Substitutions in a nanobody modelled against a MoaD/ThiS family protein

The target was a MoaD/ThiS family protein from an Elusimicrobiota bacterium.

Target sequence: MPQVLVKLYTTLRHRFNKSQLWIEARDADELVLRVVEAGGPGMAQVLLGEDGVVRNEFLLTLDSEILDRKALKKVQLKEGNVLHIFPPISGG

Starting nanobody, numbered sequentially along the chain: QVQLVESGGGLVQAGGSLRLSCAASGFTSSIELMAWYRQAPGKEREWVAAITVKKGSTKYADSVKGRFTISRDNAKNTVYLQMNSLKPEDTAVYYCYVVSDDGYWGQGTQVTVSA

This is the structural model for those sequences.
């Protein structure tokens, strides 16, 4: 199973008290779900909408490609990929 | 030290165009992504457009698709936002956001679109 570095910013960095996570996943949809699991109670409401899709205010990139948040299952991962989860609205 | 300098804002009539620029300097780590956000009076800051540096992948908020174009100049570490067919609802302070080892915000530039 590919191990992917997930880089976190602002609100997510605060919730995890980490700037990055190492996550094993085969596709980007599975990866997002494992990030939700790692974040504990309430993380699904932070990152996902009611439809289970990443909220529109987040940007996701994989190795410098911006992902379509509605098509994450089509994004296959490989060892050494770096995924960034960029913040929603700035808190300041 | 890191500096982000936005320019290009101003007053324009509905249907008009503006081009915003954001010059990034002082970065010691590679820049990964450059983006524009905006904040209208009484509203939360919202994402507008983004471009990745290495591959040039772009994405736009639905409210600006087809009207705004993000681009960048690799040689100058400068990101642009071409704003066409402006509407009064585009009135906001526009902020540059640049990601390297961390995320950095510019101080903002005012765009005002009169009816």
């Amino acid at each position: 199973m590919p191990q992917v570095l997930v880089k976190l910013y602002t609100t997510l960095r605060h919730r995890f008290n980490k700037s990055q996570l190492w996550i094993e996943a085969r596709d980007a949809d599975e990866l997002v779900l494992r990030v939700v699991e790692a974040g504990g109670p309430g993380m699904a409401q932070v990152l996902l909408g009611e439809d289970g899709v990443v909220r529109n205010e987040f940007l996701l990139t994989l190795d410098s490609e911006i992902l379509d948040r509605k098509a994450l299952k089509k994004v296959q991962l490989k060892e050494g990929n770096v995924l960034h989860i960029f913040p929603p609205i700035s808190g300041g | 030290q890191v500096q982000l300098v936005e320019s290009g804002g101003g007053l324009v009539q509905a249907g008009g165009s503006l081009r915003l620029s954001c010059a990034a300097s002082g970065f010691t780590s590679s820049i990964e992504l450059m983006a524009w956000y905006r904040q209208a009076p009484g509203k939360e800051r919202e994402w507008v457009a983004a471009i990745t540096v290495k591959k040039g992948s772009t994405k736009y908020a639905d409210s600006v698709k087809g009207r705004f174009t993000i681009s960048r100049d690799n040689a100058k570490n400068t990101v642009y936002l071409q704003m066409n067919s402006l509407k009064p609802e585009d009135t906001a302070v526009y902020y540059c956001y640049v990601v390297s080892d961390d995320g950095y915000w510019g101080q903002g530039t005012q765009v005002t679109v009169s009816a």

All structures and effects described here were computed from models of the binding interface, and none was measured.

T52F+Y97H, in CDR2 and CDR3, was predicted to be strongly damaging. The binder's Thr52 had hydrogen-bonded to target Ser64 and rested against Ile66, while its Tyr97 only grazed the target. Phenylalanine has no hydroxyl and needs more room, a plausible problem here, but the variant could not be placed reliably.

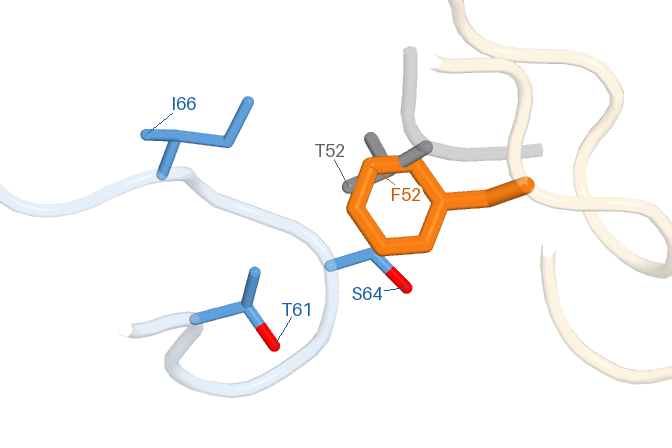
T52F beside target Thr61, Ser64 and Ile66, with the old side chain gray, the new one orange and target residues blue. Only one of the repeated predictions is pictured each time, with dashes for its possible hydrogen bonds; the discussion ignores those that don't recur across predictions.

E32F in CDR1 with V53I+S57F in CDR2 was predicted to be highly deleterious. The binder's Glu32 and Val53 had been marginal, whereas its Ser57 lay against target Glu65 and hydrogen-bonded to the Ile66 backbone. A ring may not fit so near that loop, though the complex was too uncertain to tell.

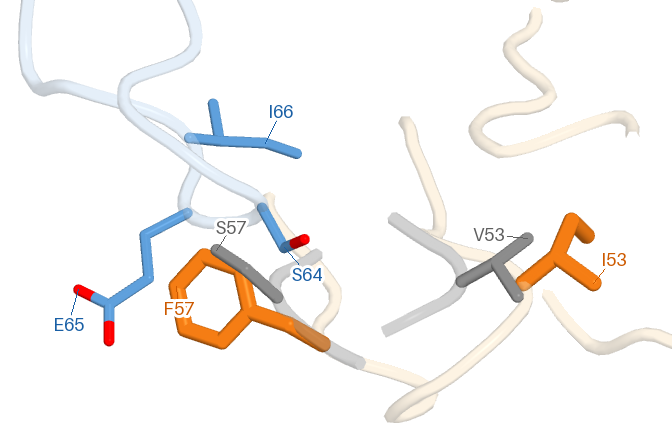
S57F and V53I near target Ser64, Glu65 and Ile66.

E32V+A50G, in CDR1 and CDR2, was predicted to be damaging. The new Val32 reached target Phe86, but Gly50 gave up alanine's light touch on target Leu59, and the salt bridge from binder Asp102 to target Arg13 disappeared. The added hydrophobic contact apparently did not cover the losses.

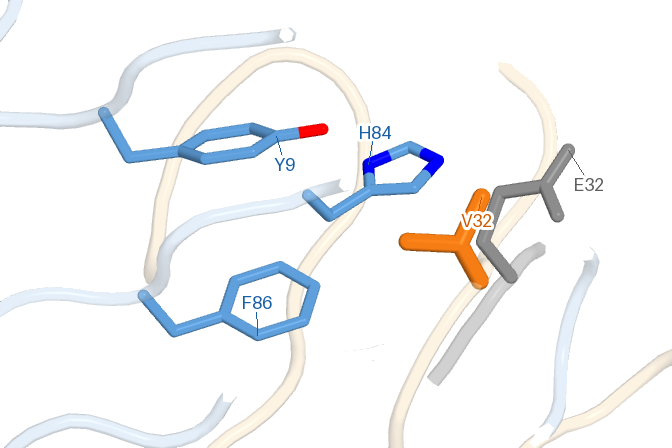
E32V with target Tyr9, His84 and Phe86.

In CDR3, V99P+G103I was predicted to be advantageous and was kept in the parent sequence. Pro99 preserved valine's contacts with target Tyr9 and Phe86, while Ile103 settled against Tyr9 and Thr10, where glycine had offered almost nothing. The extra nonpolar surface, or a stiffer loop, may explain the gain, which came despite losing the salt bridge to target Arg13.

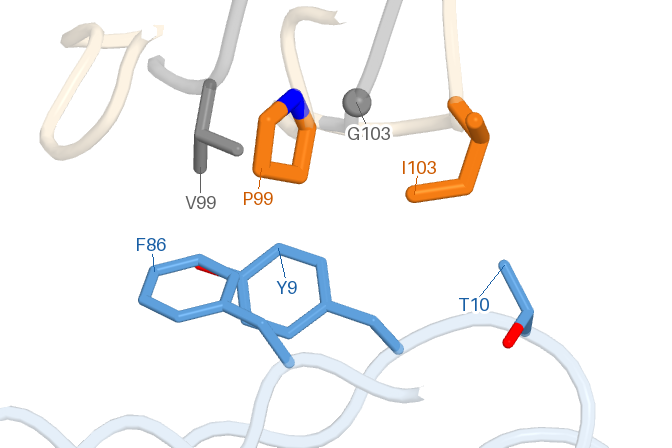
V99P and G103I with target Tyr9, Thr10 and Phe86.

The CDR2 pair T52Y+K54H was predicted to be severely damaging. Both original residues had hydrogen-bonded to target Ser64, Lys54 through its backbone. No dependable complex emerged. Tyrosine carries a hydroxyl, but presumably too far from the main chain to stand in for threonine's.

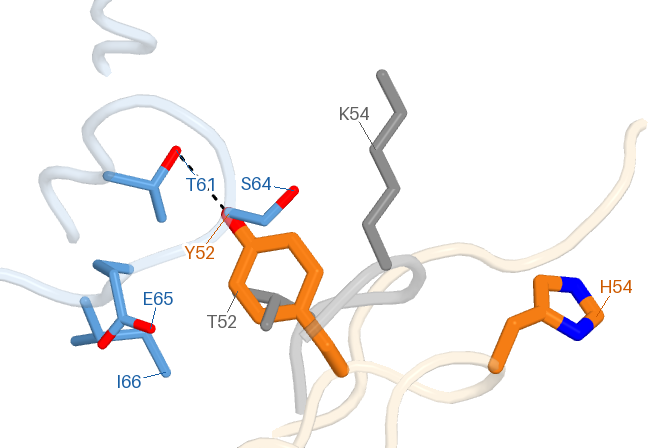
T52Y and K54H near target Thr61, Ser64, Glu65 and Ile66.

S57N in CDR2 with P99Y+I103L in CDR3 was predicted to be neutral, so the parent sequence stood. Asn57 retained the hydrogen bond to the target's Ile66 backbone. Tyr99 stayed on target Phe86 and exchanged a Tyr9 contact for a bond to the Pro87 backbone. Leu103 moved from target Tyr9 toward Ile89 as the binder's Tyr37 and Arg45 left Ile89. Gains and losses seemed to cancel.

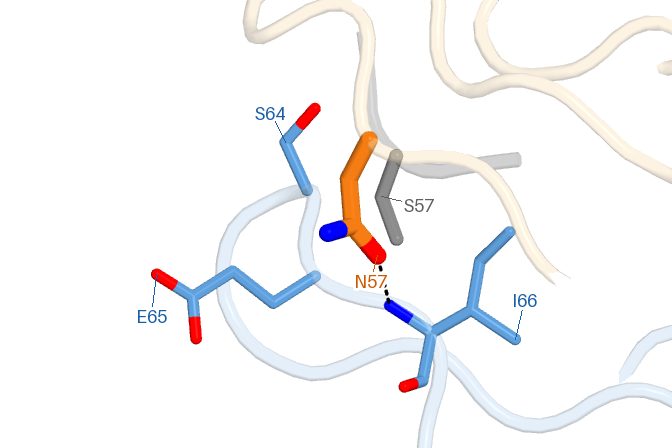
S57N beside target Ser64, Glu65 and Ile66.

S29F+Y97M, in CDR1 and CDR3, was predicted to be beneficial and joined the parent sequence. Neither new side chain held a steady contact with the target, and Tyr97's hydrogen bond to the target's Pro87 backbone was gone. Binder Lys59 gained target Leu59, while binder Arg45 lost Ile89. These contacts do not explain the improvement.

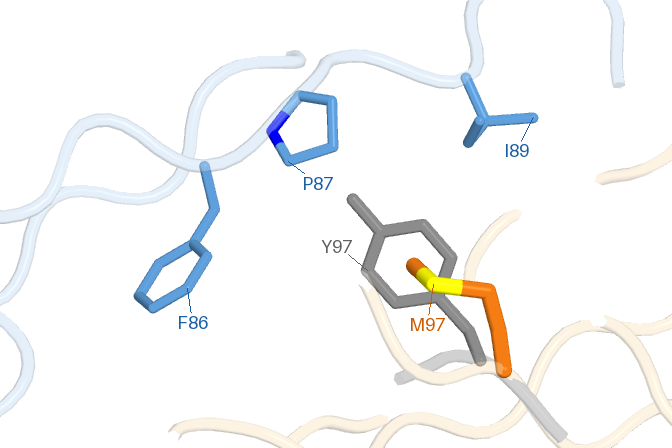
Y97M near target Phe86, Pro87 and Ile89.

E32I+T52D+S100T, spanning all three CDRs, was predicted to be strongly deleterious. In the parent sequence Glu32 lay against target His84 and Phe86, Thr52 bonded to target Ser64, and Ser100 was peripheral. The variant had no trustworthy placement. One possible cause was bringing aspartate's charge near the target's acidic Asp63 and Glu65.

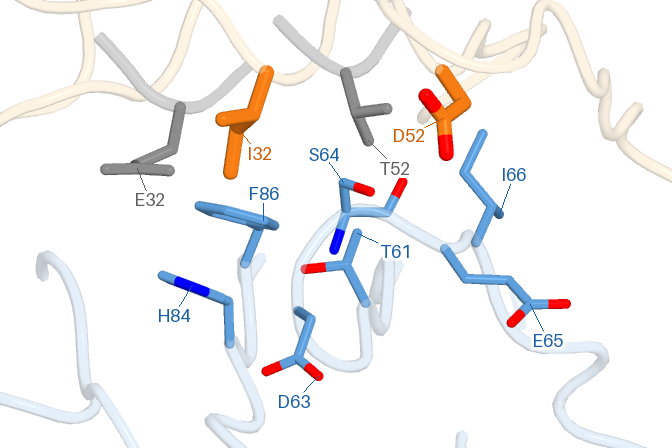
T52D and E32I with target Thr61, Asp63 to Ile66, His84 and Phe86.

For S57D in CDR2 with P99R in CDR3, the predicted effect was very damaging. Asp57 still bonded to the target's Ile66 backbone but no longer lay snugly against Glu65 and Ile66, perhaps through charge repulsion. Arg99 hydrogen-bonded to target His84 and stayed on Phe86, yet the binder shifted and its Glu32 lost both of those residues.

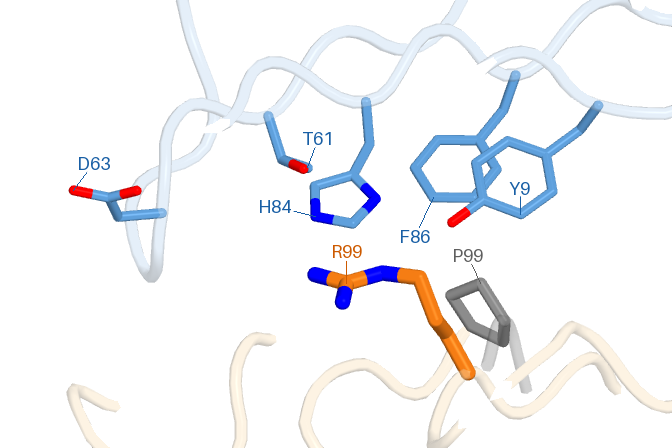
P99R with target Tyr9, Thr61, Asp63, His84 and Phe86, the old binder overlaid on the new pose.

T52S+S57T, both in CDR2, was predicted to be highly deleterious. Both new residues hydrogen-bonded to target Glu65, abandoning Ser64 and Ile66, and in the shifted complex binder Glu32 left target His84 and Phe86. The pair merely moved a methyl group from one position to another, which suggests that this loop reads shape as well as hydroxyl groups.

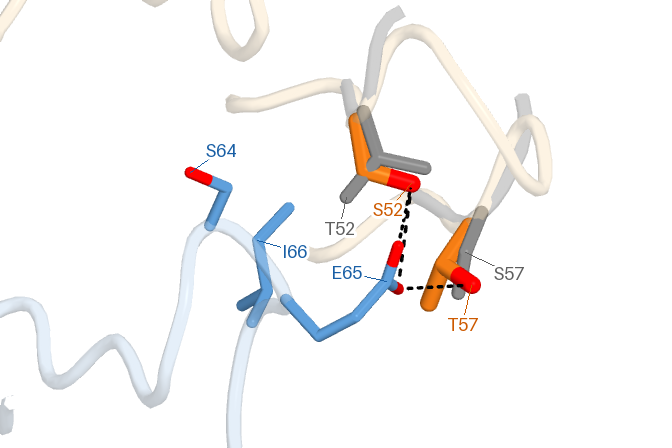
T52S and S57T beside target Ser64, Glu65 and Ile66, the old binder overlaid on the new pose.

L33V+K55P+D101N, with a substitution in each CDR, was predicted to be severely damaging. The binder's Leu33 had covered target Leu59 and Phe86, its Lys55 had formed a salt bridge with Glu65 and bonded to Asp63 and Ser64, and its Asp101 was marginal. The resulting model was unreliable, but valine has less reach than leucine, and proline lacks both lysine's charge and its backbone NH.

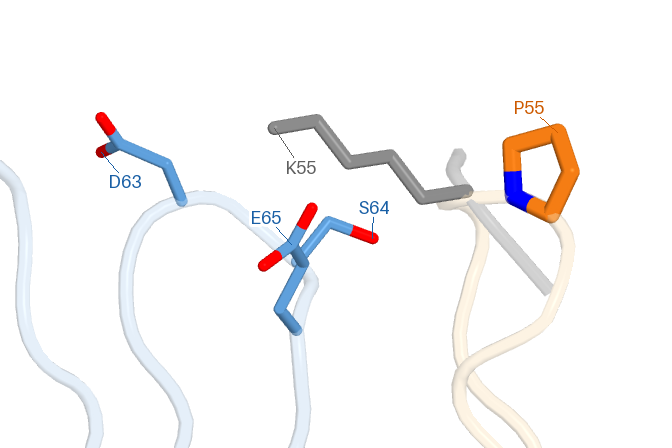
K55P with target Asp63, Ser64 and Glu65, the variant overlaid on the earlier design's pose.

E32T+S57N, in CDR1 and CDR2, was predicted to be strongly deleterious. Thr32 left target His84 and Phe86, and Asn57 bonded to Glu65 instead of the Ile66 backbone. The binder moved, breaking its Thr52 bonds to target Ser64. Since S57N had been tolerated in other company, its effect seems to depend on the surrounding sequence.

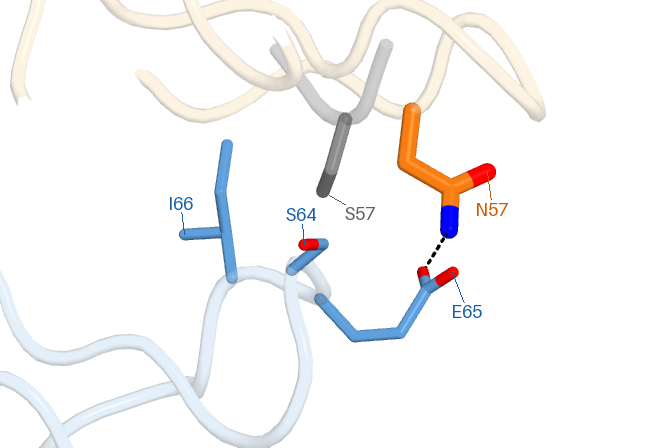
S57N with target Ser64, Glu65 and Ile66.

M97Y+P99V+I103P in CDR3 was predicted to be tolerated, with no clear gain, and was not kept. Tyr97 met target Ile89, Val99 touched both Tyr9 and Phe86, and binder Asp102 regained its salt bridge to Arg13. Pro103, however, only skimmed target Thr10. CDR3 appeared to have several comparable ways of covering this surface.

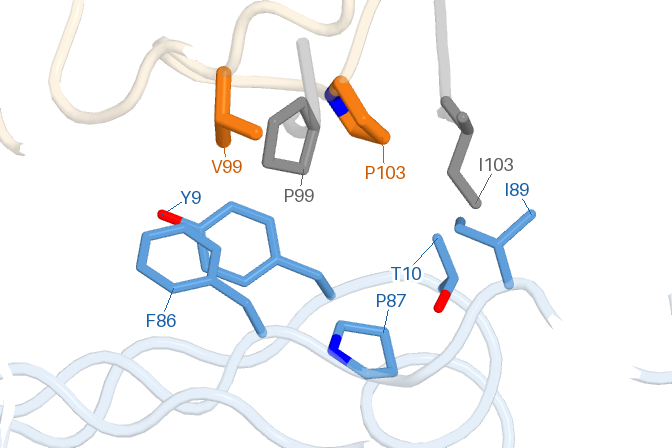
P99V and I103P with target Tyr9, Thr10, Phe86, Pro87 and Ile89.

Within CDR2, K54L+K55H+S57M was predicted to be very damaging. The original residues had all hydrogen-bonded to the target's stretch from Asp63 to Ile66. No credible complex was obtained. Mostly uncharged histidine would replace the salt bridge to target Glu65 poorly, and methionine is much bulkier than serine.

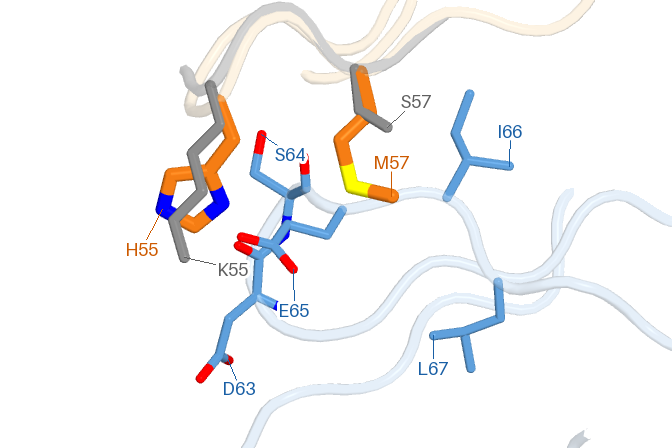
K55H and S57M with target Asp63 to Leu67, the variant overlaid on the earlier design's pose.

The prediction for T52F+S57V, again in CDR2, was highly deleterious. It removed the hydroxyls from the residues that had bonded to target Ser64 and Ile66, and the binder's position became uncertain. Nonpolar side chains would probably leave the loop's backbone groups without partners.

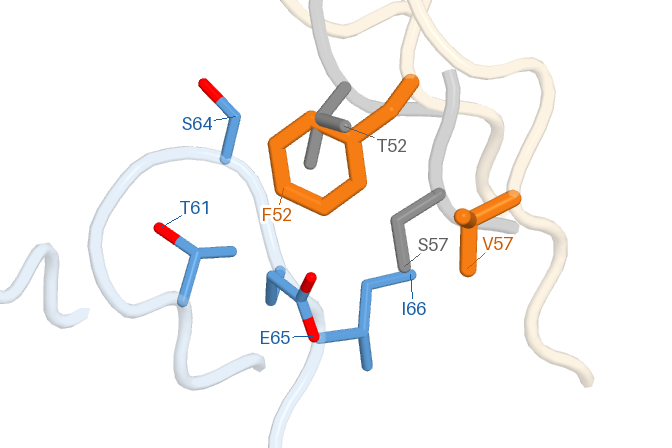
T52F and S57V near target Thr61, Ser64, Glu65 and Ile66.

E32N in CDR1 with T58I+K59G in CDR2 was predicted to be advantageous and became the parent sequence. Asn32 let go of target His84 and Phe86, Ile58 remained peripheral, and Gly59 surrendered lysine's contact with target Leu59 and most of that with Ile66. The binder shifted, losing some bonds to target Ser64 but bringing its Leu33 onto Thr61 and its framework Glu44 onto Pro88 and Ile89. Removing the long lysine may have allowed this seating, though no substitution was tested alone.

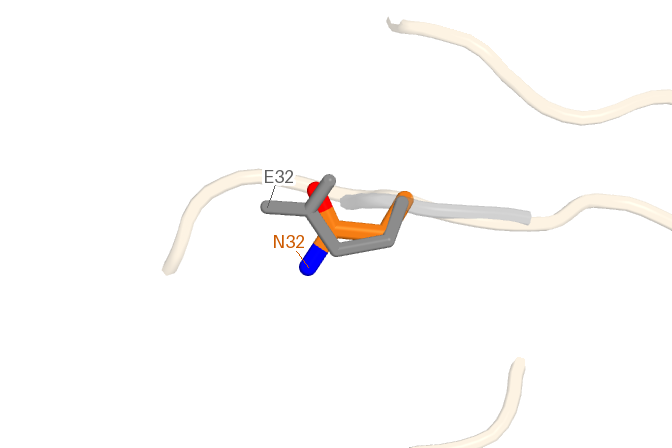
E32N, with the old binder overlaid on the new pose and no target residue near enough to draw.

L33V in CDR1 with S57P+I58F in CDR2 was predicted to be severely deleterious. Binder Leu33 had spanned target Thr61 and Phe86, Ser57 had bonded to the Ile66 backbone, and Ile58 had only brushed the target. The complex could not be modelled with confidence. Shortening the leucine and putting in a proline, which cannot donate a hydrogen bond, were both plausible causes.

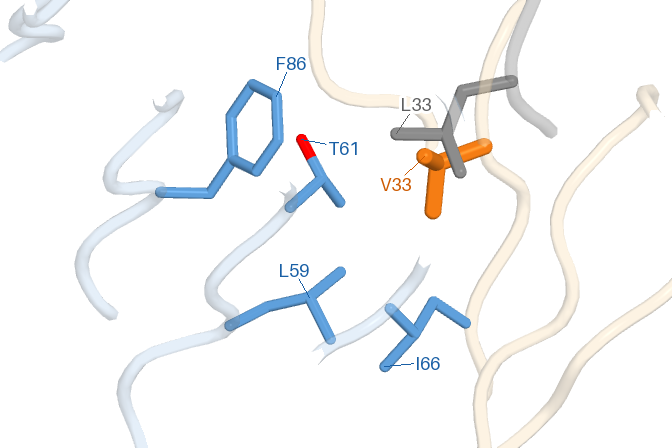
L33V with target Leu59, Thr61, Ile66 and Phe86.

A35V in CDR1 with T52R+S57G in CDR2 was predicted to be strongly damaging. Val35 gained contact with target Leu59, and Arg52 bonded to the Asp63 and Ser64 backbone but left Ile66. Gly57 lost serine's bond to Ile66, and binder Leu33 came away from target Thr61 and Phe86. The new contacts apparently could not replace that close fit.

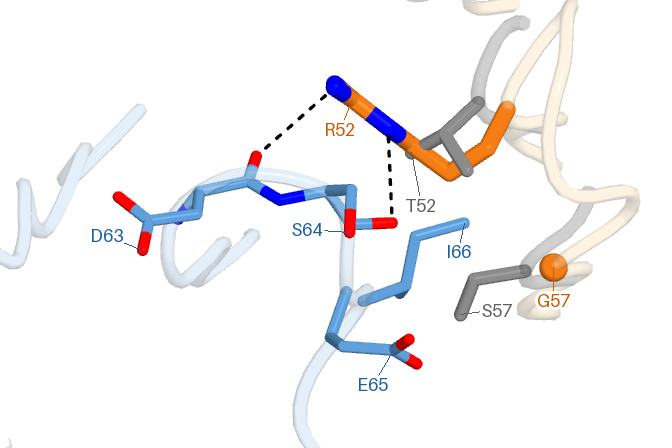
T52R and S57G with target Asp63, Ser64, Glu65 and Ile66.

The best design carried S29F+E32N+T58I+K59G+Y97M+V99P+G103I. It had a confidently modelled interface and was predicted to be far better than the starting nanobody.

Final sequence: QVQLVESGGGLVQAGGSLRLSCAASGFTFSINLMAWYRQAPGKEREWVAAITVKKGSIGYADSVKGRFTISRDNAKNTVYLQMNSLKPEDTAVYYCMVPSDDIYWGQGTQVTVSA

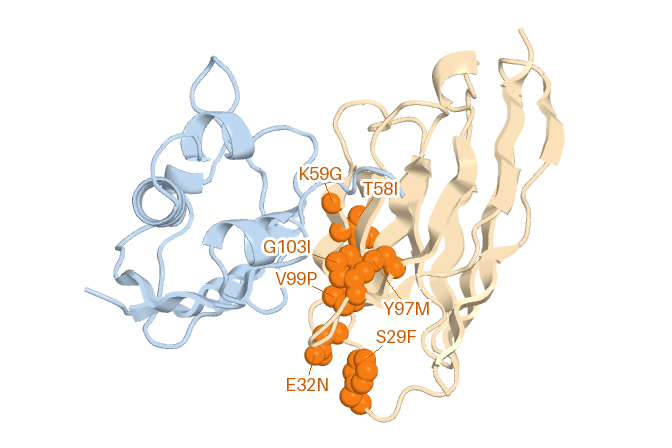
The final complex, with the target pale blue, the binder pale orange and side chains that differ from the start as orange spheres.

The predictions favored a precise CDR2 fit against the target's Ser64 to Ile66 loop: threonine at binder position 52, a small polar residue at 57, preferably serine, and lysine at 55 to pair with Glu65. Every variant that replaced Thr52 or Lys55 fared much worse, as did those with bulky, nonpolar, acidic, threonine or glycine residues at 57. These changes always came with others, so the individual blame is inferred.

On the target's strands and nearby Tyr9, the models favored nonpolar cover: binder Leu33, Met97 and Pro99 on Phe86, Trp47 and Ala50 on Leu59, and Ile103 on Tyr9. Positions 97, 99 and 103 accepted several uncharged alternatives, whereas arginine at 99 and valine at 33 appeared only in poor variants. In the final model the binder's framework also contributed, with Glu44, Arg45 and Trp105 around target Ile89 and Asp62 pairing with Arg69 and Lys70, while Asp102 in CDR3 paired with target Arg13. Overall, the predictions favored keeping those partners, refining the nonpolar contacts of CDR3 and avoiding changes to the CDR2 residues that grip the target's loop.